Designing a minibinder against a GspH domain-containing protein

Target, a general secretion pathway GspH domain-containing protein: MGGMQLRSSGKEIANQLRMVRAQAIARGEAQRFVIEPQQHRWQGADGKAGDVSARLQLAFEGAAQLATAPGQGVIEFHPDGGSSGGRIRLQQGSAEWRIDVGWLTGEIRSGPWRGEP

Starting binder, 92 residues: GITIKLKEEGDYVDIDMFVELSKEAKNLENLFKFRRKLSKLAKKYDFEAEGKPNPEKGYLELFMRVKKDDAEKVIEEVLRLLEETGVYHFNQ

Computed backbone of the complex, before any changes:
Amino acid sequence: MGGMQLRSSGKEIANQLRMVRAQAIARGEAQRFVIEPQQHRWQGADGKAGDVSARLQLAFEGAAQLATAPGQGVIEFHPDGGSSGGRIRLQQGSAEWRIDVGWLTGEIRSGPWRGEP
Amino acid sequence: GITIKLKEEGDYVDIDMFVELSKEAKNLENLFKFRRKLSKLAKKYDFEAEGKPNPEKGYLELFMRVKKDDAEKVIEEVLRLLEETGVYHFNQ
Repeated sequence: MGGMQLRSSGKEIANQLRMVRAQAIARGEAQRFVIEPQQHRWQGADGKAGDVSARLQLAFEGAAQLATAPGQGVIEFHPDGGSSGGRIRLQQGSAEWRIDVGWLTGEIRSGPWRGEP
Repeated sequence: GITIKLKEEGDYVDIDMFVELSKEAKNLENLFKFRRKLSKLAKKYDFEAEGKPNPEKGYLELFMRVKKDDAEKVIEEVLRLLEETGVYHFNQ
């Protein structure tokens, strides 16, 4: 099990993703969540931004075509609730928190990852 | 090409569809249009679906769980949507 920073950061990012998705639906316009793993920061709903502890390793998997800078991760939510999809991984030592965003549904699944079964 | 694998699971059929993308679908716009239409189809036939696009490698994987009685029609509609949106072009 990771430290409290791993869980709290993972939950915060997942909540921001949910807020960005809700705004895309409510506004009828595409909305973006942005994460910069090497800079340990993210940008979410309504220009809100946050930092992630430098002790955590961050990784992003998703559509590279949406990035506007090297290493930038972008998840774009659309008015129908769907998204560009992606995965955010937060690691501390051997512990990992994983956040998955569904392409078709835009559903955000967040929680500890226990490794390959 | 398109590869379709079917597995019957009780009253449902799991459909795994691997689609080699057209050149224009390597942009995200055609994929987003297809995604929106697939979402509407899933609501119409009340089935679960998800996808994993990989436009950089030129493919799209689709995973659908459809009632057995609807499976053939859903496959037909998905193939039609792939062509309609330009995500895949059937050779004529």

The target site spans Gly62 to Leu66, Glu76, His78, Asp80, Gly82 to Ser84, Arg87, and Gly102 to Thr105. The binder faces it with its first helix, third and fourth strands, and a loop. All structures and binding outcomes here are computed predictions, with no measurements behind them. Every swap is in the binder, and each round is compared with the baseline, the best design so far.

Round 1 makes p.Glu56Gln and p.Leu62Gln. Loop residue Glu56 rests on target Ala64, while Leu62, in strand 4, grazes target Trp103. The variant's predicted hold is far looser, so the baseline stays. Gln56 only brushes Ala64, and Gln62 hydrogen-bonds to Trp103. The new bond may not repay the cost of replacing a hydrophobic strand residue with a polar one.

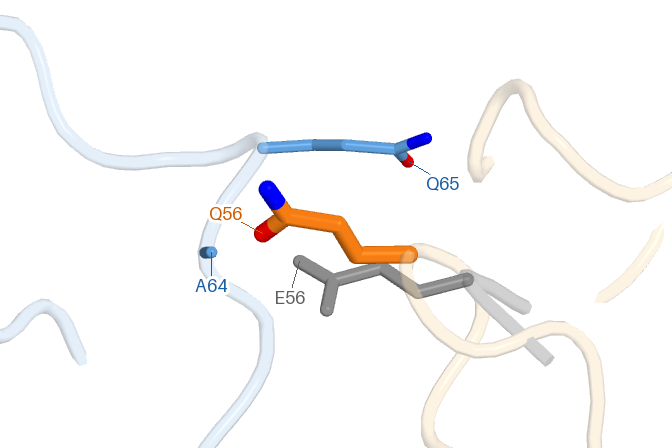
p.Glu56Gln beside target Ala64 and Gln65, with the old side chain gray, the new one orange and target residues blue. Here and below, any dashes link polar atoms that lie close in one sampled model; the discussion ignores those that don't recur across predictions.

Round 2 combines p.Phe32Thr, p.Arg35Tyr and p.Ala49Phe. In helix 1, Phe32 lies against target His78 and Ser84. Arg35 forms a salt bridge with target Asp80, hydrogen-bonds to His78, and also contacts Gly82, Trp103 and Leu104. Ala49, in strand 3, skims target Leu104 and Thr105. The complex shows severely impaired predicted binding, and the swaps are dropped. The variant cannot be placed reliably. Losing both an aromatic contact and the charge facing Asp80 is a plausible cause.

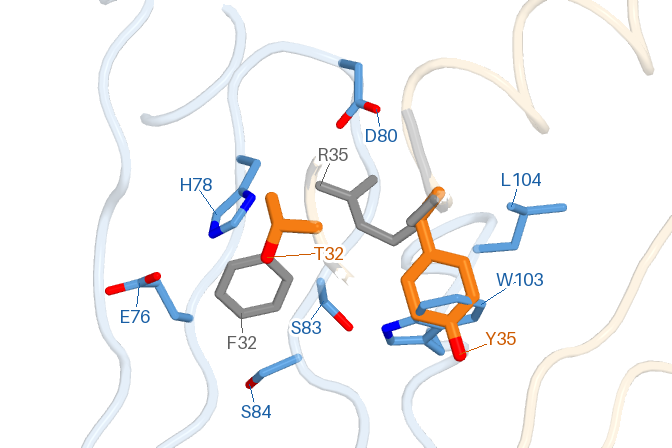
p.Arg35Tyr and p.Phe32Thr overlaid on the baseline pose, near target His78, Asp80, Ser84 and Trp103.

Round 3 tries p.Lys7Arg, p.Leu60Met and p.Arg65Lys. Only Leu60, in strand 4, has a steady target contact, with Trp103. Against the baseline, predicted binding is about equivalent, and the swaps are not kept. Met60 still meets Trp103, suggesting that another flexible hydrophobic side chain can serve here. The other two swaps preserve charge and stay clear of the target.

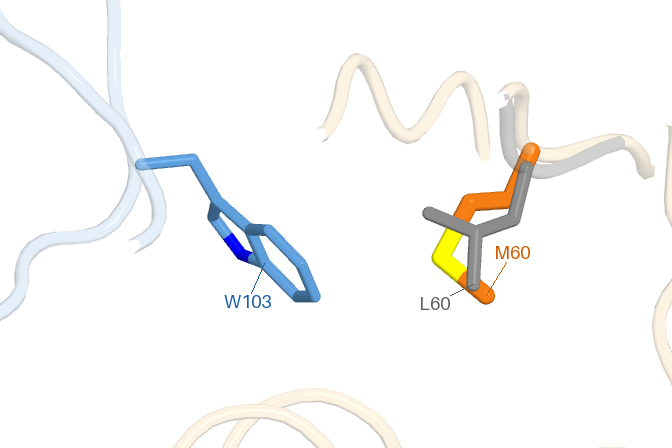
p.Leu60Met beside target Trp103.

Round 4 introduces p.Lys5Glu in strand 1 and p.Glu72Lys in helix 2. Neither original residue steadily touches the target. The prediction is that this is probably a better binder, and it becomes the baseline. The new residues make no steady target contact either, so the interface offers no explanation. Rearranged charges might favor the binder's own fold.

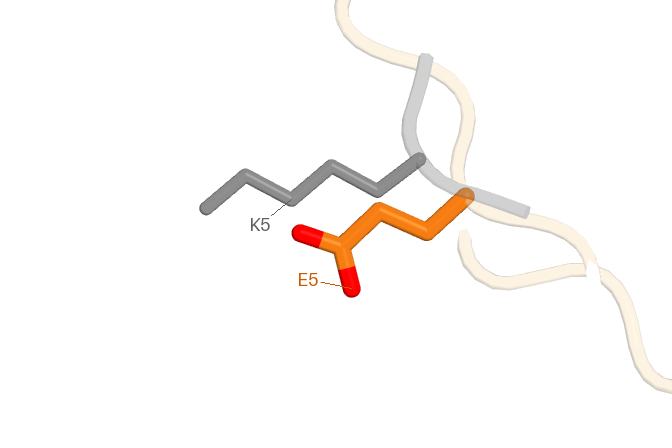
p.Lys5Glu, with no target residue close enough to draw.

Round 5 pairs p.Leu31Phe with p.Arg35Lys. Leu31, in helix 1, grazes target Trp103, and Arg35 by now also hydrogen-bonds to the target's Ser83 backbone. Predicted binding worsens sharply, and both swaps are discarded. Phe31 and binder Glu50 gain packing against Trp103. Lys35 keeps the Asp80 salt bridge and His78 hydrogen bond but loses Gly82 and Ser83. Charge alone may be insufficient, since arginine's broad guanidinium group reaches more partners, although Phe31 could also be responsible.

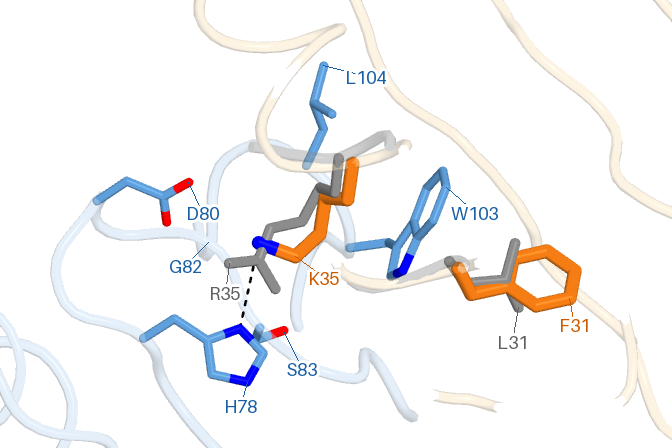
p.Arg35Lys and p.Leu31Phe near target His78, Asp80, Gly82, Ser83 and Trp103.

Round 6 makes p.Leu38Gln and p.Leu62Phe. Leu38, in helix 1, sits against target Leu104, and Leu62 is at the edge of target Trp103. The modelled hold is much looser, leaving the baseline unchanged. No dependable binding pose emerges. A polar amide probably suits Leu104 poorly, and the larger ring at position 62 may disturb the binder's packing.

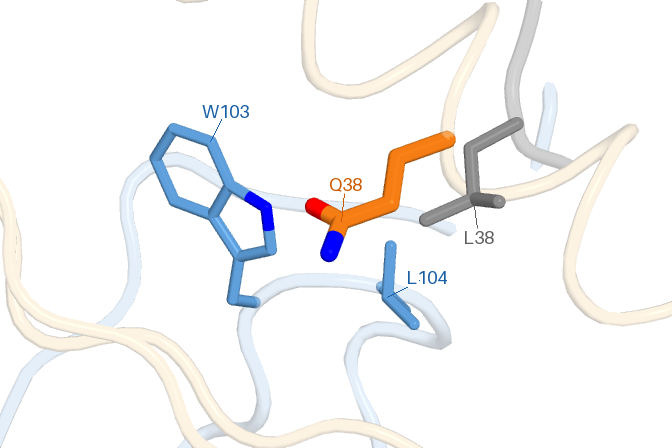
p.Leu38Gln near target Trp103 and Leu104.

Round 7 tests p.Arg35Leu and p.Ala49Leu. Arg35 bridges the target's His78 to Ser83 stretch and its Trp103 and Leu104, while Ala49 lightly touches target Leu104 and Thr105. Following these swaps, predicted binding is greatly impaired, and they are set aside. The model finds no trustworthy arrangement. Leucine cannot supply arginine's salt bridge or side-chain hydrogen bonds, and extra bulk at position 49 may crowd the interface.

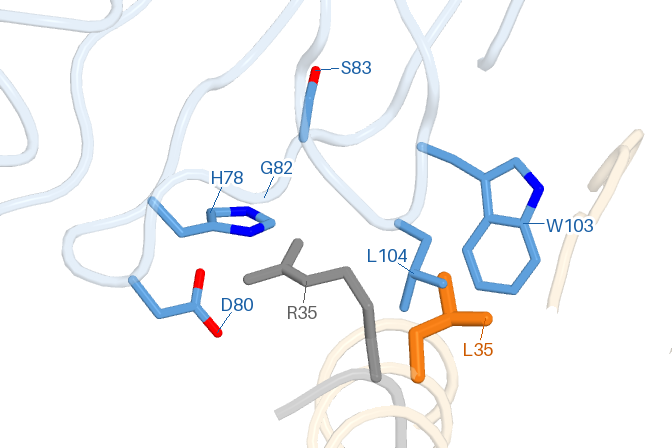
p.Arg35Leu near target His78, Asp80, Trp103 and Leu104.

Round 8 brings p.Glu9Asp in strand 1 and p.Phe63Trp in strand 4, both at positions without steady target contact. Compared with the baseline, predicted binding is stronger, and both swaps carry forward. Neither new side chain engages the target, so contacts do not account for the gain. An effect within the binder is possible.

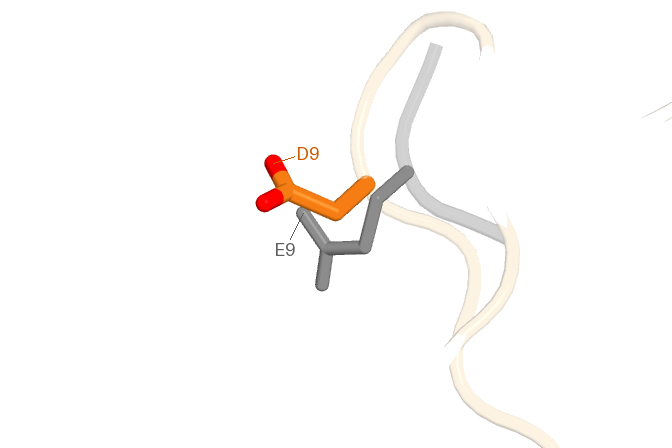
p.Glu9Asp, with no target residue within drawing range.

Round 9 combines p.Leu28Phe and p.Glu50Lys. Leu28, in helix 1, nestles against target Ala63, Gln65 and Leu66. Glu50, in strand 3, contacts target Gly102 and Leu104 and hydrogen-bonds to Thr105 and the backbone of Trp103 and Leu104. The prediction marks this as probably a much worse binder, and the baseline stands. Phe28 loses Leu66, and Lys50 merely grazes Leu104. Binder Arg35 gains a bond to the Leu104 backbone but loses His78 and Ser83. Lysine's amine cannot accept hydrogen bonds as a carboxylate does, which likely contributes.

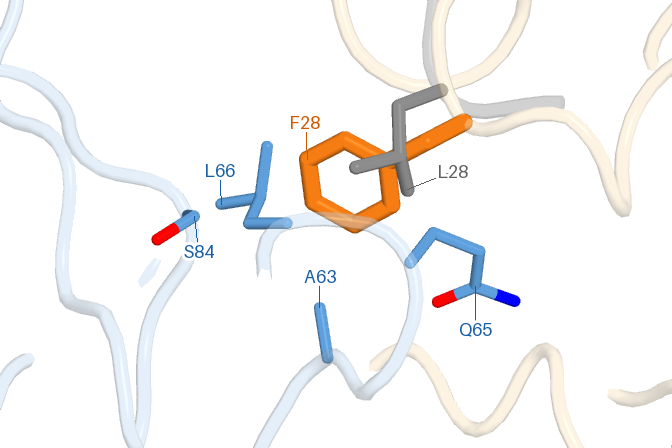
p.Leu28Phe near target Ala63, Gln65, Leu66 and Ser84.

Round 10 tries p.Ser39Leu and p.Glu56Met. Ser39, in helix 1, brushes target Asp80 and Leu104, and Glu56 now hydrogen-bonds to the target's Ala64 backbone. Computed binding worsens greatly, so neither swap stays. Leu39 presses against Asp80 and Leu104, while Met56 loses the bond and only skims target Gln65. The lost bond, or hydrophobic bulk beside a charged aspartate, could explain the drop.

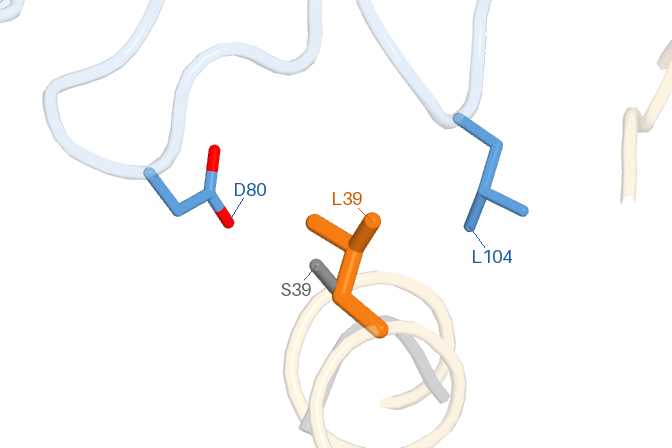
p.Ser39Leu beside target Asp80 and Leu104.

Round 11 makes p.Ser39Ala, p.Ala42Val and p.Ala49Gly. Ser39 lightly touches target Asp80 and Leu104, Ala49 grazes target Leu104 and Thr105, and Ala42, in helix 1, has no steady contact. The predicted hold is firmer, making this the new baseline. Ala39 and Gly49 keep the same light contacts, and Val42 just reaches Leu104. Binder Arg35 loses its Ser83 bond and its packing on His78, though it still hydrogen-bonds to His78. These changes do not clearly explain the gain. Alanine's helix preference or a better fit around Leu104 may help, but no swap is tested alone.

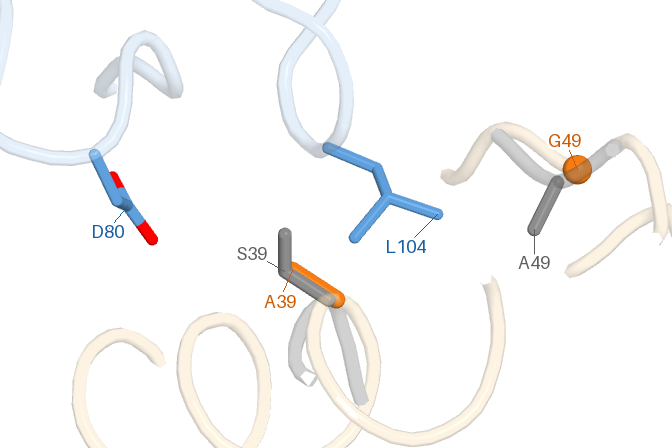
p.Ala49Gly and p.Ser39Ala near target Asp80 and Leu104.

Round 12 pairs p.Leu28Val with p.Arg35Gln. Leu28 covers target Ala63, Gln65 and Leu66, and Arg35 bonds to target His78 and Asp80. The modelled complex shows heavily impaired binding, and the swaps are rejected. Val28 keeps only Gln65, adding a hydrogen bond through its own backbone. Gln35 bonds to the backbone of target Trp103 and Leu104 but loses His78 and Asp80, and binder Glu56 releases target Ala64. Both replacements seem too short, and glutamine also lacks the charge.

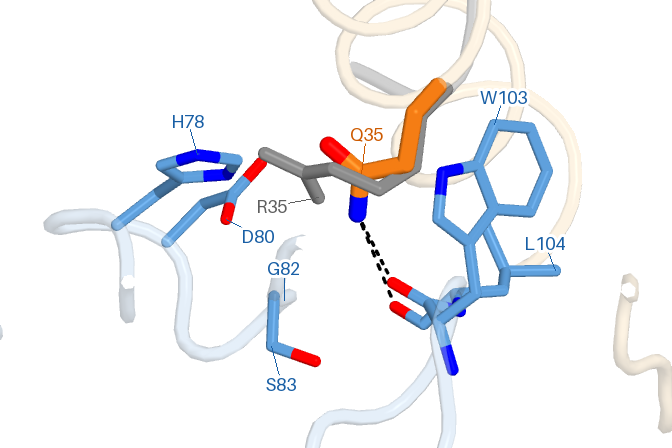
p.Arg35Gln near target His78, Asp80, Trp103 and Leu104.

Round 13 tests p.Glu50Asn and p.Pro53Val, both in strand 3. Glu50 hydrogen-bonds along target Trp103 to Thr105, and Pro53 lies against Trp103. Predicted binding is far weaker than that of the baseline, which is retained. Yet Asn50 keeps those bonds and adds one to the Thr105 backbone, and Val53 still meets Trp103. Binder Arg35, Gly51 and Pro55 gain target contacts, though Glu56 loses its Ala64 bond. The contacts explain this poorly, but glutamate's charge or proline's rigidity may matter.

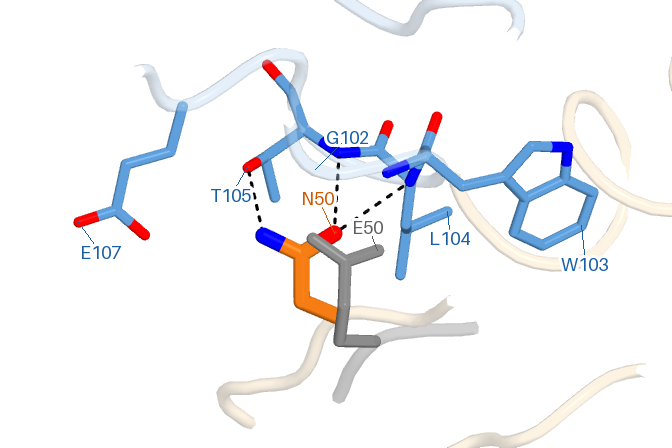
p.Glu50Asn beside target Gly102, Trp103, Leu104 and Thr105.

Round 14 introduces p.Leu28Phe, p.Phe34Trp and p.Leu60Phe. Leu28 contacts target Ala63, Gln65 and Leu66, while Phe34, in helix 1, joins Leu60 against target Trp103. This is probably a far worse binder by prediction, and it is not kept. The larger rings preserve those contacts, and Phe28 adds target Ser84. However, binder Arg35 and Glu56 lose their hydrogen bonds to target His78 and Ala64, respectively. The combined bulk may shift the binder out of position.

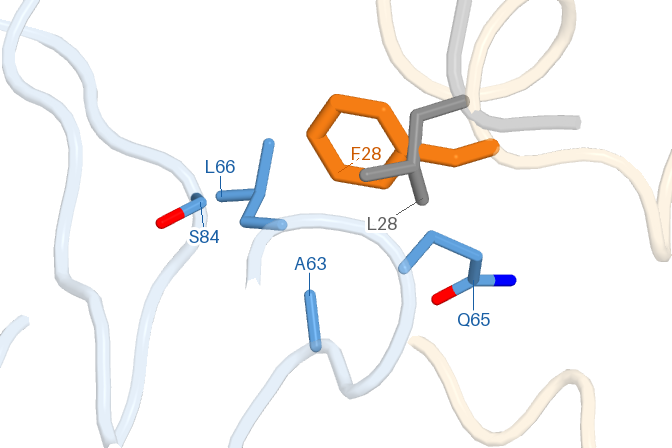
p.Leu28Phe among target Ala63, Gln65, Leu66 and Ser84.

Round 15 makes p.Arg35Glu and p.Arg36Thr in helix 1. Arg35 pairs with target Asp80, which Arg36 only brushes. Predicted binding worsens drastically, and the baseline remains. The variant has no reliable placement on the target. Removing two positive charges and presenting a negative one to Asp80 probably turns attraction into repulsion.

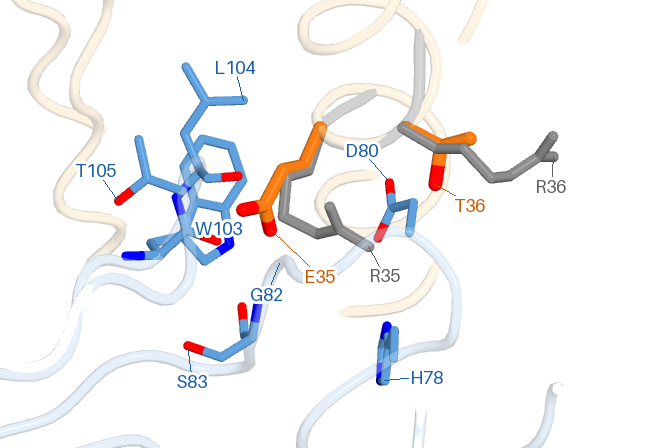
p.Arg35Glu and p.Arg36Thr overlaid on the baseline pose, near target His78, Asp80 and Leu104.

Round 16 combines p.Leu31Ala, p.Ala39Met and p.Glu56Pro. Leu31 grazes target Trp103, Ala39 skims target Asp80 and Leu104, and Glu56 bonds to the target's Ala64 backbone. The computed hold is looser, so the swaps are dropped. Ala31 still grazes Trp103, Met39 packs against Asp80 and Leu104, and Pro56 has no steady contact. A like-charge approach between binder Lys52 and target Arg87 disappears. That relief may be outweighed by the lost bond or crowding at position 39.

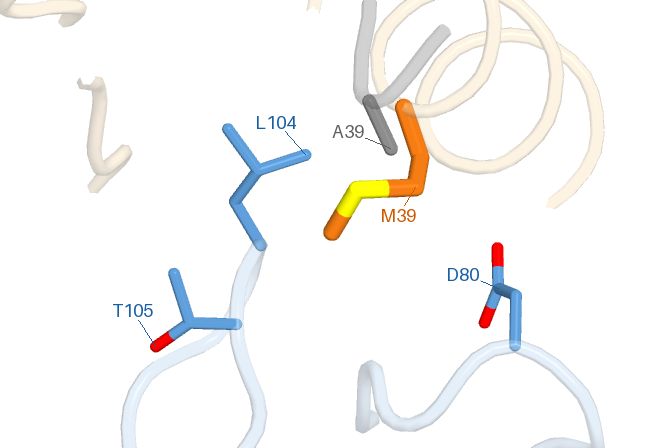
p.Ala39Met near target Asp80, Leu104 and Thr105.

Round 17 tries p.Asn27Ser, p.Phe32Val and p.Ala39Gly. Loop residue Asn27 brushes target Gln65, Phe32 rests on target His78 and Ser84, and Ala39 lightly touches target Asp80 and Leu104. The complex shows impaired predicted binding, and the baseline is kept. Ser27 loses contact, Val32 only grazes His78, and Gly39 only grazes Leu104. Binder Arg35 trades its His78 hydrogen bond for packing, and Lys52 again leaves target Arg87. Valine probably covers too little surface, and glycine may loosen the helix.

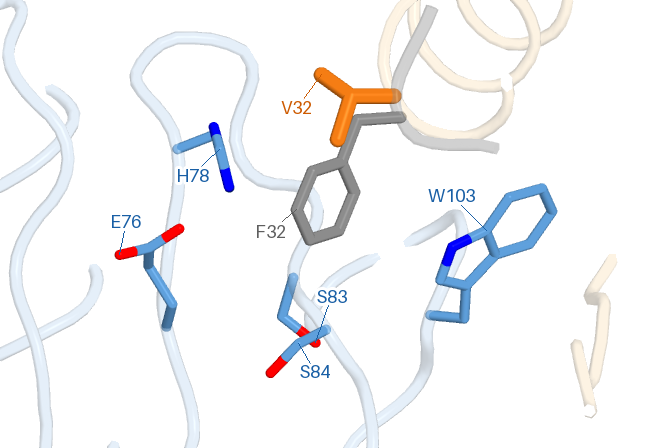
p.Phe32Val near target His78, Ser84 and Trp103.

Round 18 makes p.Glu50Val and p.Pro53Ser. Glu50 bonds along target Trp103 to Thr105, and Pro53 leans on Trp103. Against the baseline, predicted binding is much weaker, and the swaps are discarded. Ser53 still contacts Trp103, but Val50 merely brushes target Leu104, and binder Glu56 loses its bond to target Ala64. Valine's side chain cannot hydrogen-bond, a likely cost, although losing proline may also count.

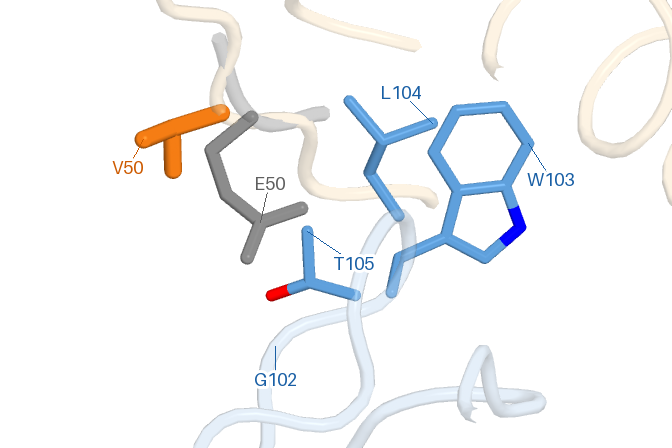
p.Glu50Val near target Gly102, Trp103, Leu104 and Thr105.

The best design comes from round 11 and carries p.Lys5Glu, p.Glu9Asp, p.Ser39Ala, p.Ala42Val, p.Ala49Gly, p.Phe63Trp and p.Glu72Lys. It is predicted to bind far better than the start, with a confidently modelled interface.

Final binder: GITIELKEDGDYVDIDMFVELSKEAKNLENLFKFRRKLAKLVKKYDFEGEGKPNPEKGYLELWMRVKKDDAKKVIEEVLRLLEETGVYHFNQ

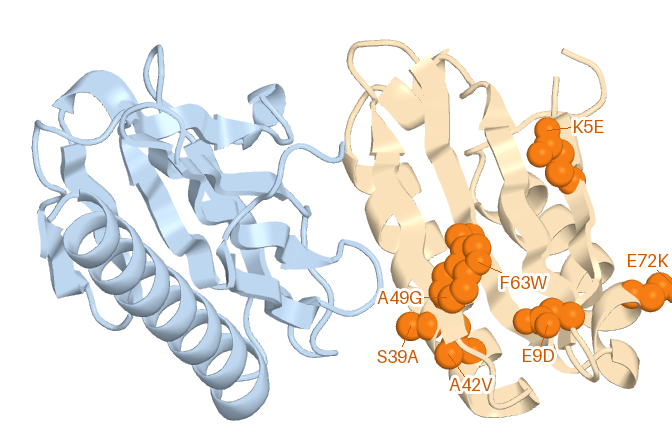
The final complex, target pale blue and binder pale orange, with side chains that differ from the start as orange spheres.

The predictions favor keeping the central contacts intact, with gains coming from swaps at the rim or away from the target. Because every round changes several residues, individual preferences are inferences. The binder's Arg35 supplies a long, positive hydrogen-bond donor for target Asp80 and His78, and Glu50 supplies acceptors for target Trp103 to Thr105. Binder Glu56 and the backbone of Lys26 add bonds to target Ala64 and Gln65, respectively.

Around these, the predictions favor fitted hydrophobic side chains on the binder: Leu28 against target Ala63, Gln65 and Leu66, Phe32 against His78 and Ser84, Leu38 against Leu104, and Phe34, Pro53 and leucine or methionine at position 60 around Trp103. Small residues suit binder positions 39 (alanine) and 49 (glycine). The changes to avoid are replacing Arg35 or Glu50, even with similar residues, putting a polar group against target Leu104, shrinking Phe32, and adding bulk simply to gain contacts.